Designing a minibinder against a bacterial peroxiredoxin

The starting design is a 64-residue minibinder with three helices. It lays its second helix against the target, a bacterial thioredoxin-dependent peroxiredoxin, with support from the other two.

Target sequence: MSDSWEGKKLPEVSLSSSTGNTVHLPKDSAGSWTLLYFYPKDDTPGCTKQACSYRDNLEKFTQAGAKVYGISSDSLDSHKQFIDKFNLSFPLLSDPKQSLSGPLGVYGDQEWQGRVFKGLSRDSFLVGPDGTIRKVWRKVDPTKTVAETLEAILKEAGA

Starting design: PKRYPYEEGKAFLKSFLEKYPEYLDEYSIAYDIMEQNLPDEEADELLQDALQQVEEILEEKANQ

Computed backbone of the complex, before any changes:
């Protein structure tokens, strides 16, 4: 069953970037494919595995015509430290007020074995050159998600 | 069941997940929860529950 956001325009948002500028979505990615991946917290085991996998495969995304942004509620200072520690080669965006993660249903109740807390789900969004969300992945496996998103981009970009 | 001091237990869980990445999907959310703004007692309880499961996994591997 497809996600309710598939086929809809990405909400307009402005987020601070680890690169020092403000990124305006979907405007700044117009004309390119964009992979947005949300992750719960900088410098944790799953989030680090996912980020390093994107780092190691970034050239493949670039060759497919796609930009990659990681998004969490962490501060820019946290993002810069995370980037420095693991030599990440793509921007991390800060969404501390859930201005994007809220509308997209990424921020909300998360559960581990009956314990409930508020936080970000590990969700990813493929956004087309026209700003339309083409594919949504919810609650992804951090060890498998990068290959899955690349496969989808290659299908979309090659079609 | 063994009860870890909180920071020592977090380091143990992190090391386990680094060594056995097949458990990242199930247990990384537990680690992520502990790094968020939970009350200290709730974070500690969650950690000890996760580590009890990790100890059982390691015991099973040792018996193979």
């Amino acid at each position: 069953m497809s996600d309710s956001w598939e086929g809809k325009k990405l909400p307009e948002v402005s987020l601070s970037s680890s690169t020092g500028n403000t990124v305006h979505l979907p405007k700044d990615s117009a004309g390119s494919w964009t992979l947005l991946y949300f992750y719960p917290k900088d410098d944790t085991p799953g989030c680090t595995k996912q980020a390093c996998s994107y780092r190691d495969n970034l050239e493949k995304f670039t060759q497919a015509g796609a930009k990659v942004y990681g998004i969490s509620s962490d501060s820019l200072d946290s993002h810069k430290q995370f980037i420095d520690k693991f030599n990440l080669s793509f921007p991390l965006l800060s969404d501390p007020k859930q201005s994007l993660s809220g509308p997209l249903g990424v921020y909300g109740d998360q559960e581990w074995q009956g314990r409930v807390f508020k936080g970000l789900s590990r969700d990813s969004f493929l956004v087309g050159p026209d700003g339309t969300i083409r594919k949504v992945w919810r609650k992804v496996d951090p060890t498998k998600t990068v290959a899955e998103t690349l496969e989808a981009i290659l299908k979309e970009a090659g079609a | 069941p063994k009860r870890y001091p909180y920071e020592e237990g977090k380091a143990f869980l992190k090391s386990f997940l680094e060594k056995y990445p097949e458990y990242l999907d199930e247990y990384s959310i537990a680690y992520d929860i502990m790094e968020q703004n939970l009350p200290d007692e709730e974070a500690d309880e969650l950690l000890q529950d996760a580590l009890q499961q990790v100890e059982e996994i390691l015991e099973e591997k040792a018996n193979q």

On one side of the site, binder residues Lys14, Leu17, Leu24 and Tyr31 gather around the target's Pro45. On the other, the second and third helices meet the target's Trp112 and Phe117. Between these patches, binder Asp32 reaches the target's Thr44 and Arg122.

All structures here are models, and each mutation's effect on binding is computed rather than measured. Each trial alters the baseline, meaning the best design so far, and mutations are always in the binder.

What happens on changing Ile29 to Pro, where the isoleucine rests against the target's Trp112 and Phe117?

Result: Predicted binding is about the same, and the baseline keeps Ile29. Proline only grazes target Trp112, which suggests that the isoleucine's packing is dispensable. Its place early in the helix may explain why proline is tolerated.

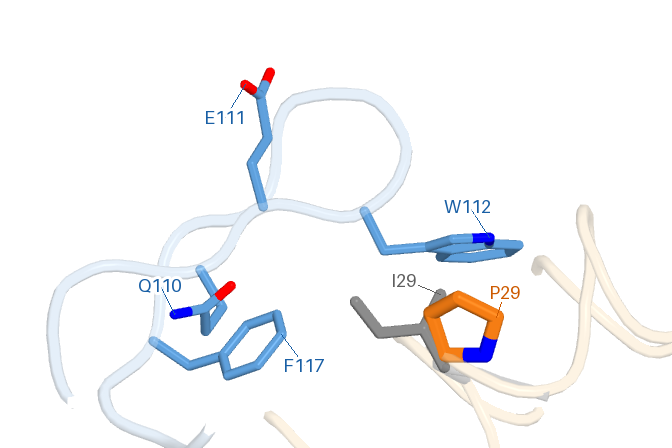
Ile29 to Pro near target Trp112 and Phe117, with the old side chain in gray, the new one in orange and target residues in blue. Here and below, any dashes link polar atoms that lie close in one sampled model; only those that persist from model to model count as bonds in the text.

Binder Ala30 sits against target Trp112, and Glu35 against target Lys41 and Thr44. What follows from changing Ala30 to Arg and Glu35 to Asp?

Result: The pair is predicted to destabilize the complex greatly, leaving no reliable placement for the binder. Arginine may be too large for the space beside the tryptophan, though the shorter acid could also contribute.

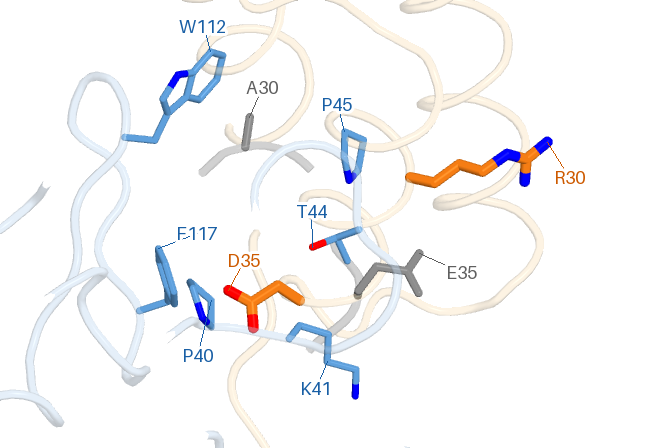
Ala30 to Arg and Glu35 to Asp, overlaid on the baseline pose, with target Lys41, Thr44 and Trp112.

Binder Ser28 brushes the target's Gly46, Arg122 and Pro142, while Tyr31 covers target Thr44 and Pro45. How does the design respond to Ser28 to Val with Tyr31 to Arg?

Result: These mutations are computed to be highly unfavorable, and the binder's position becomes uncertain. Losing an aromatic ring against proline is a plausible cost, as is crowding by a branched valine, but the trial cannot separate them.

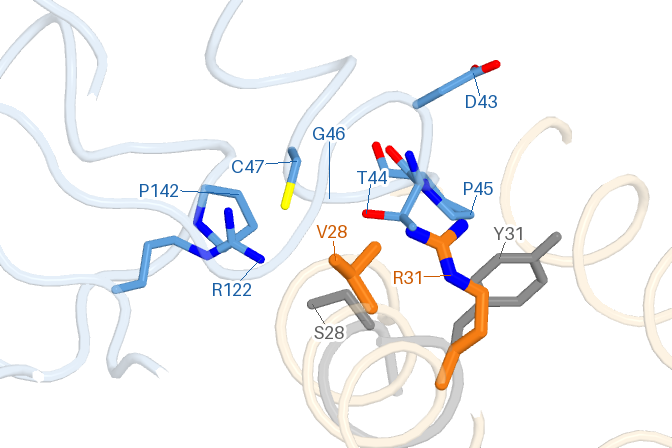
Ser28 to Val and Tyr31 to Arg, overlaid on the baseline pose, with target Thr44, Pro45 and Gly46.

Binder Leu17 touches target Pro45. Asp32 lies against the target's Pro40, hydrogen bonds to its Thr44 and forms a salt bridge with its Arg122. What do Leu17 to Ile and Asp32 to Gln do together?

Result: They are predicted to weaken binding sharply, with no dependable pose. Neutral glutamine cannot keep the salt bridge, a likely cause, although reshaping position 17 may matter too.

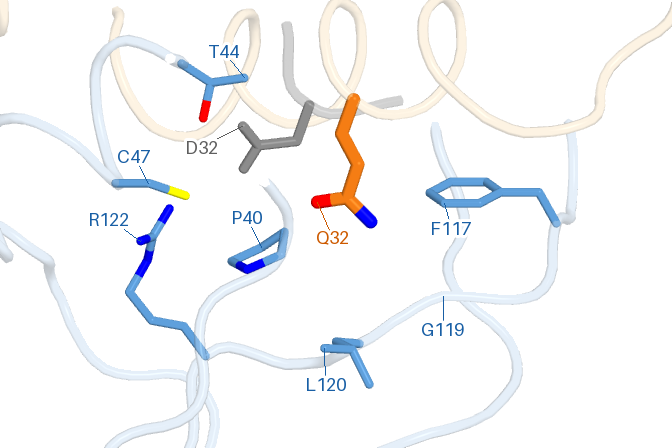
Asp32 to Gln among target Pro40, Thr44 and Arg122.

What if the only mutation is Asp32 to Leu, replacing that same partner of target Thr44 and Arg122?

Result: This is predicted to destabilize the complex severely, and no convincing pose emerges. Leucine resembles aspartate in outline but has neither charge nor side-chain hydrogen bonding, so the polar contacts appear important.

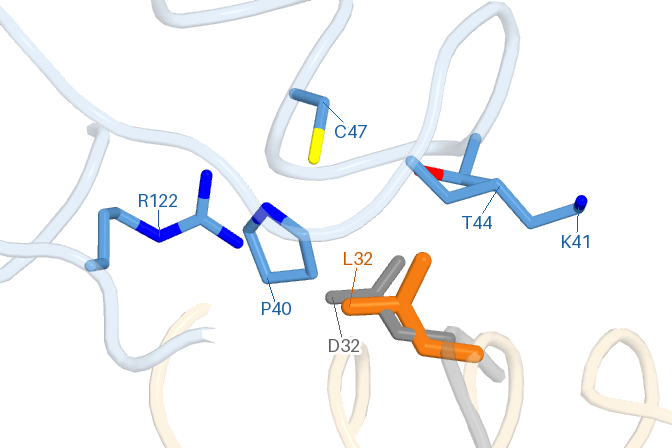
Asp32 to Leu beside target Pro40, Thr44 and Arg122.

Binder Asp25 lies against the similarly charged target Asp141, while Ala62 has no lasting contact with the target. How do Asp25 to Glu and Ala62 to Glu fare?

Result: The combination is computed to be very unfavorable, and the binder cannot be placed with confidence. Glutamate retains the repulsion at position 25 and might bring the charges closer, but the contacts do not establish a cause.

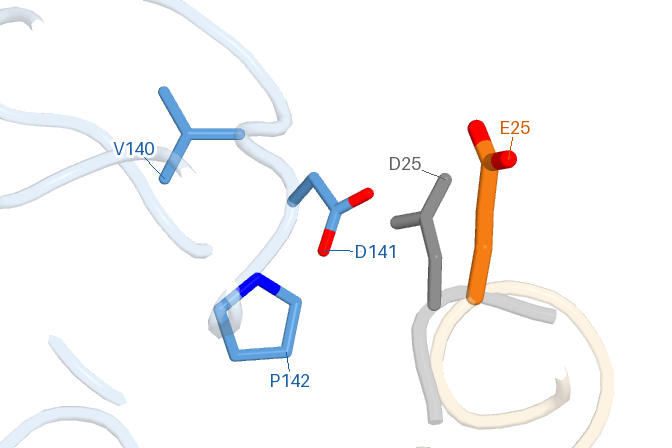
Asp25 to Glu, overlaid on the baseline pose, with target Val140, Asp141 and Pro142.

Binder Met34 makes no consistent target contact, and Leu38, in the loop after the second helix, only skims target Phe117. What comes of Met34 to Val with Leu38 to Ile?

Result: The pair is predicted to strengthen binding, and both mutations enter the baseline. Neither new residue steadily touches the target. Elsewhere, binder Lys14 and Gln36 gain hydrogen bonds to the backbones of target Asp43 and Leu120, respectively, and binder Asn37 settles against target Phe117. The benefit may come from a small adjustment of the binder's shape, and neither mutation can be credited alone.

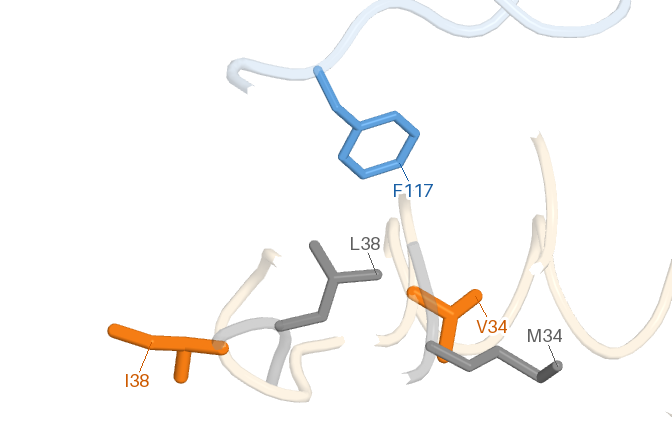
Met34 to Val and Leu38 to Ile, shown with target Phe117.

Binder Asp25 still faces the negative charge of target Asp141. What is the effect of Asp25 to Tyr?

Result: Tyrosine is predicted to stabilize the complex and joins the baseline. It lies against target Val140 and Asp141 and hydrogen bonds to the backbone of target Lys139. Some contacts disappear, including the recent Lys14 hydrogen bond from the binder, but relief of repulsion and added packing probably outweigh them.

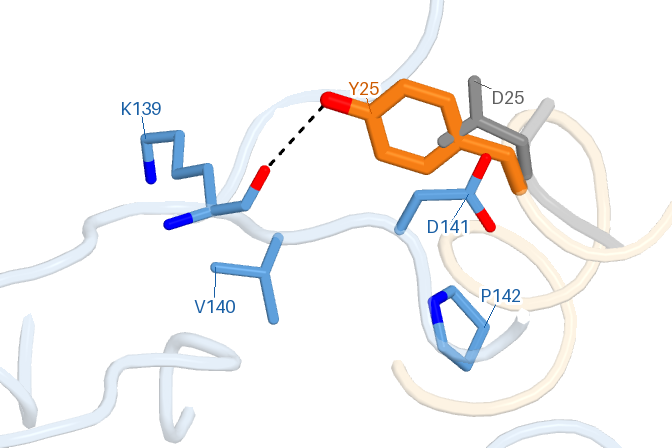
Asp25 to Tyr beside target Lys139, Val140 and Asp141.

Binder Asn37 rests on target Phe117, and Glu45 lightly contacts target Arg115. Where do Asn37 to Lys and Glu45 to His lead?

Result: Together they are predicted to weaken binding greatly, and the pose is no longer well defined. Both shift the binder toward positive charge near target Arg115 and Lys118, which may be a poor electrostatic match.

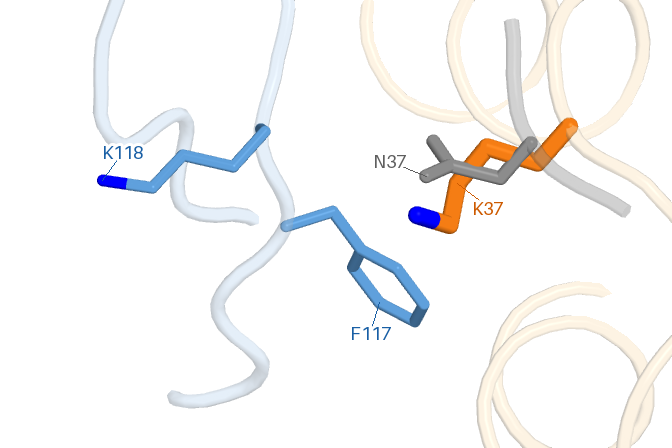
Asn37 to Lys, overlaid on the baseline pose, with target Phe117 and Lys118.

What about Leu17 to Arg, where the leucine reaches from the first helix to target Pro45?

Result: Arginine is computed to be strongly unfavorable, with no trustworthy pose. A long, charged side chain is probably a poor substitute for leucine against the nonpolar proline ring.

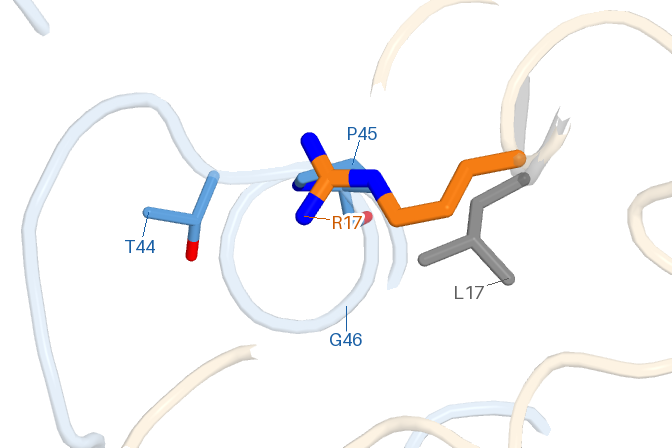
Leu17 to Arg, overlaid on the baseline pose, with target Thr44, Pro45 and Gly46.

Binder Leu24 nestles among target Pro45, Lys49 and Thr143. How does Leu24 to Phe compare?

Result: Predicted binding is essentially unchanged, so Leu24 stays. The ring keeps those neighbors and also reaches target Gly46 and Pro142, but binder Tyr25 loses its packing with target Val140, as does Gln53 with target Trp112. The gains and losses may cancel.

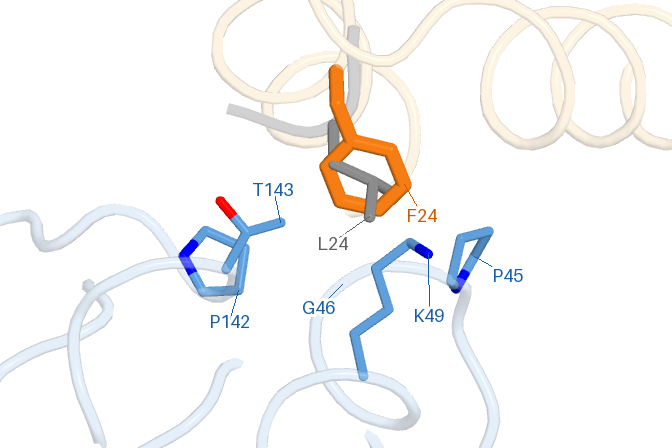
Leu24 to Phe among target Pro45, Gly46, Lys49, Pro142 and Thr143.

Binder Asp32 still engages target Pro40, Thr44 and Arg122. What does Asp32 to Leu do now that the baseline carries Tyr25, Val34 and Ile38?

Result: It is predicted to weaken binding, though less drastically than before, and is not kept. Leucine touches target Pro40 and Thr44, but the hydrogen bond and salt bridge are gone. The accumulated mutations may hold the binder in place without making up for that loss.

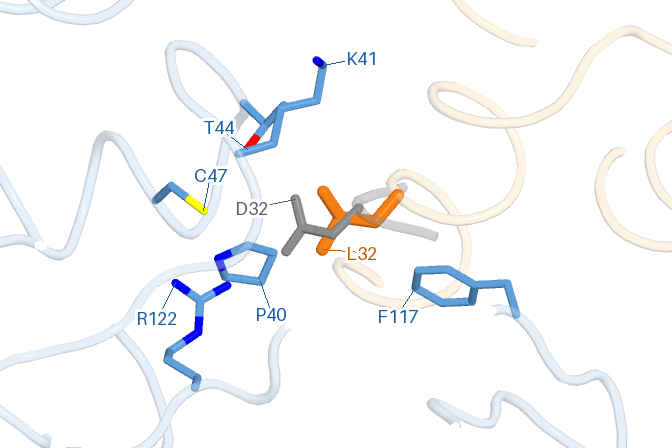
Asp32 to Leu with target Pro40, Thr44, Cys47 and Arg122.

With binder Ala30 against target Trp112 and Asp32 paired with target Arg122, what happens on changing Ala30 to Leu and Asp32 to Glu?

Result: The pair is predicted to destabilize the complex greatly, and no reliable arrangement is found. Charge is preserved, so added size at either or both positions is the likely difficulty.

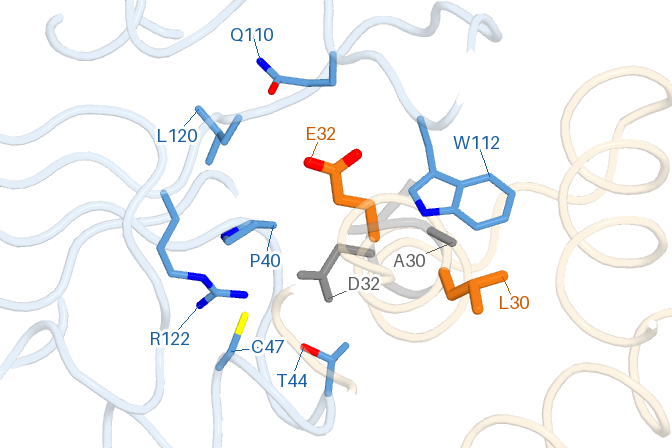
Ala30 to Leu and Asp32 to Glu, overlaid on the baseline pose, with target Thr44, Trp112 and Arg122.

How does Ala30 to Gln fare on its own, replacing the methyl group that meets target Trp112?

Result: It is computed to be highly unfavorable and leaves the pose unresolved. This single mutation supports the inference that the tryptophan leaves little room here, in keeping with the arginine and leucine variants.

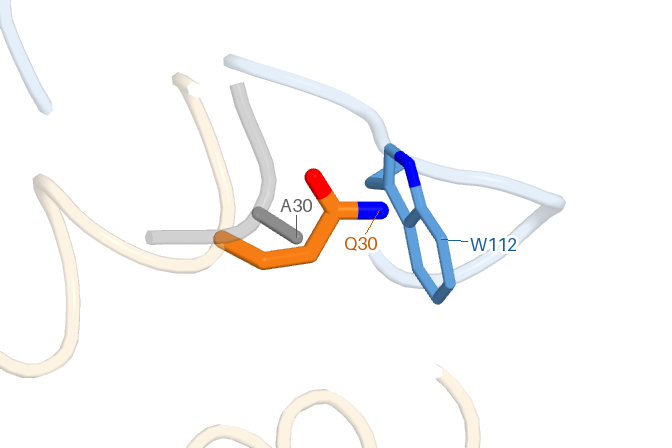
Ala30 to Gln, overlaid on the baseline pose, with target Trp112.

Binder Leu24 contacts target Pro45, Lys49 and Thr143, and Ala50 on the third helix meets target Trp112. What follows from Leu24 to His with Ala50 to Lys?

Result: Binding is predicted to weaken severely, with no clear placement of the binder. Histidine makes a nonpolar contact more polar, and lysine may crowd the tryptophan. Either could be responsible.

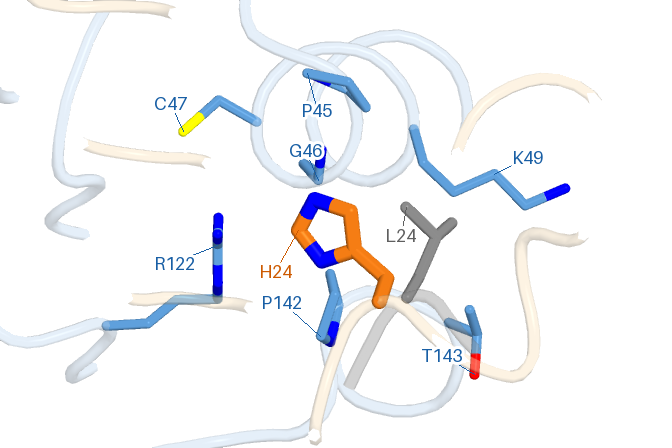
Leu24 to His, overlaid on the baseline pose, with target Pro45, Lys49 and Thr143.

Binder Ala43, on the third helix, just reaches target Phe117. What does Ala43 to Leu do?

Result: The mutation is computed to be favorable and becomes part of the baseline. Leucine packs against the phenylalanine ring, probably filling space that alanine leaves open. Nearby, binder Asn37 gains a hydrogen bond to the backbone of target Lys118, and binder Gln36 shifts its packing from target Lys41 to Gly119.

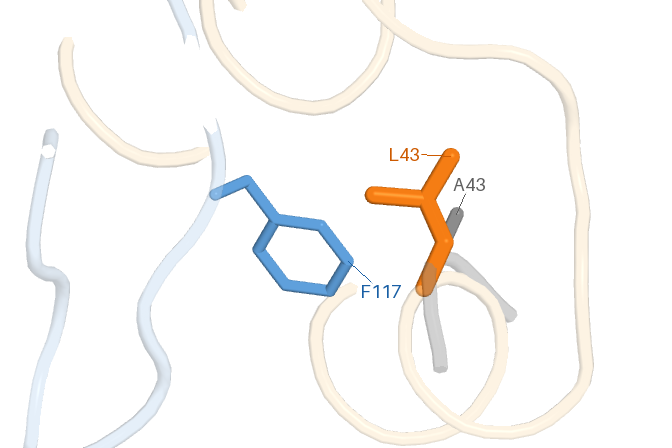
Ala43 to Leu beside target Phe117.

Binder Gln53 leans on target Trp112 and hydrogen bonds to target Gln113. What is the effect of Gln53 to Asn?

Result: Asparagine is predicted to destabilize the complex greatly. It loses those contacts, and binder Glu26 also loses its hydrogen bond to target Gln113. Asn53 instead grazes target Asp43, across the site, suggesting that the binder has moved. The shorter amide may be unable to reach the original partner.

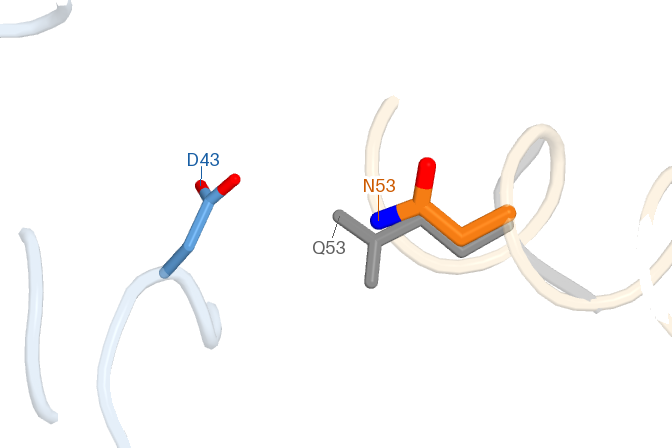
Gln53 to Asn near target Asp43, with the baseline binder overlaid on the variant's pose.

Binder Ser28 lightly touches target Gly46, Arg122 and Pro142. Gln36 lies against target Pro40 and Gly119 and hydrogen bonds to the backbone of target Leu120. What comes of Ser28 to Asn with Gln36 to Phe?

Result: The pair is computed to be very unfavorable and is not kept. Asn28 gains a hydrogen bond to the backbone of target Gly46, but Phe36 only brushes target Pro40, and binder Glu26 loses its bond to target Gln113. Phenylalanine cannot replace the glutamine's hydrogen bond, a plausible cost, though Asn28 may share the blame.

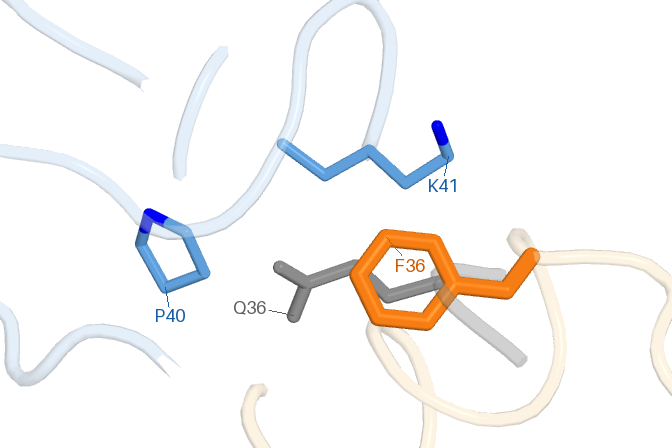
Gln36 to Phe near target Pro40 and Lys41, with the baseline binder overlaid on the variant's pose.

The best design overall carries Asp25 to Tyr, Met34 to Val, Leu38 to Ile and Ala43 to Leu. Together these are predicted to strengthen binding greatly over the start, and the interface is modelled with confidence.

Final design: PKRYPYEEGKAFLKSFLEKYPEYLYEYSIAYDIVEQNIPDEELDELLQDALQQVEEILEEKANQ

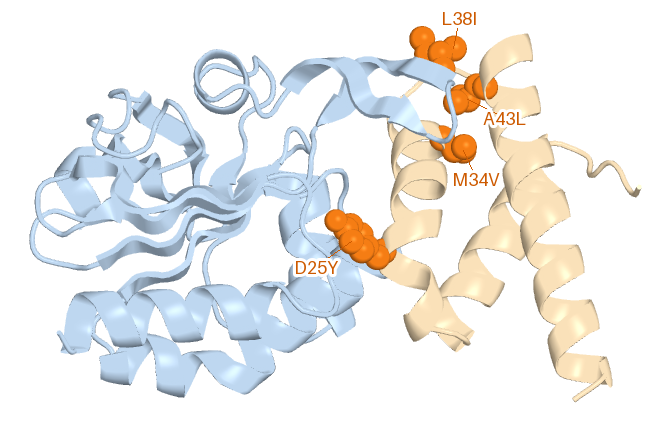
The whole final complex, with the target in pale blue, the binder in pale orange and the side chains that differ from the start as orange spheres.

For this target, the predictions favor a polar center between closely fitted nonpolar patches. At the center, binder position 32 is best served by aspartate, pairing with target Thr44 and Arg122. Around target Pro45, the favored design keeps Leu17 and Tyr31, with leucine or phenylalanine at position 24. Beside target Trp112 it keeps small alanines at 30 and 50, the evidence being firmer for 30, and a glutamine at 53 long enough to reach target Gln113.

Larger side chains are favored where there appears to be room: leucine at 43 against target Phe117, and tyrosine at 25 over target Val140 and Asp141. Binder Gln36 and Asn37 supply amides that bond to the target's backbone, while Val34 and Ile38, tested only together, seem to help indirectly.

The predictions argue against making position 32 nonpolar, enlarging 30, shortening 53 or putting arginine at 17. More tentatively, they discourage an acid facing target Asp141 and added positive charge near target Arg115 and Lys118.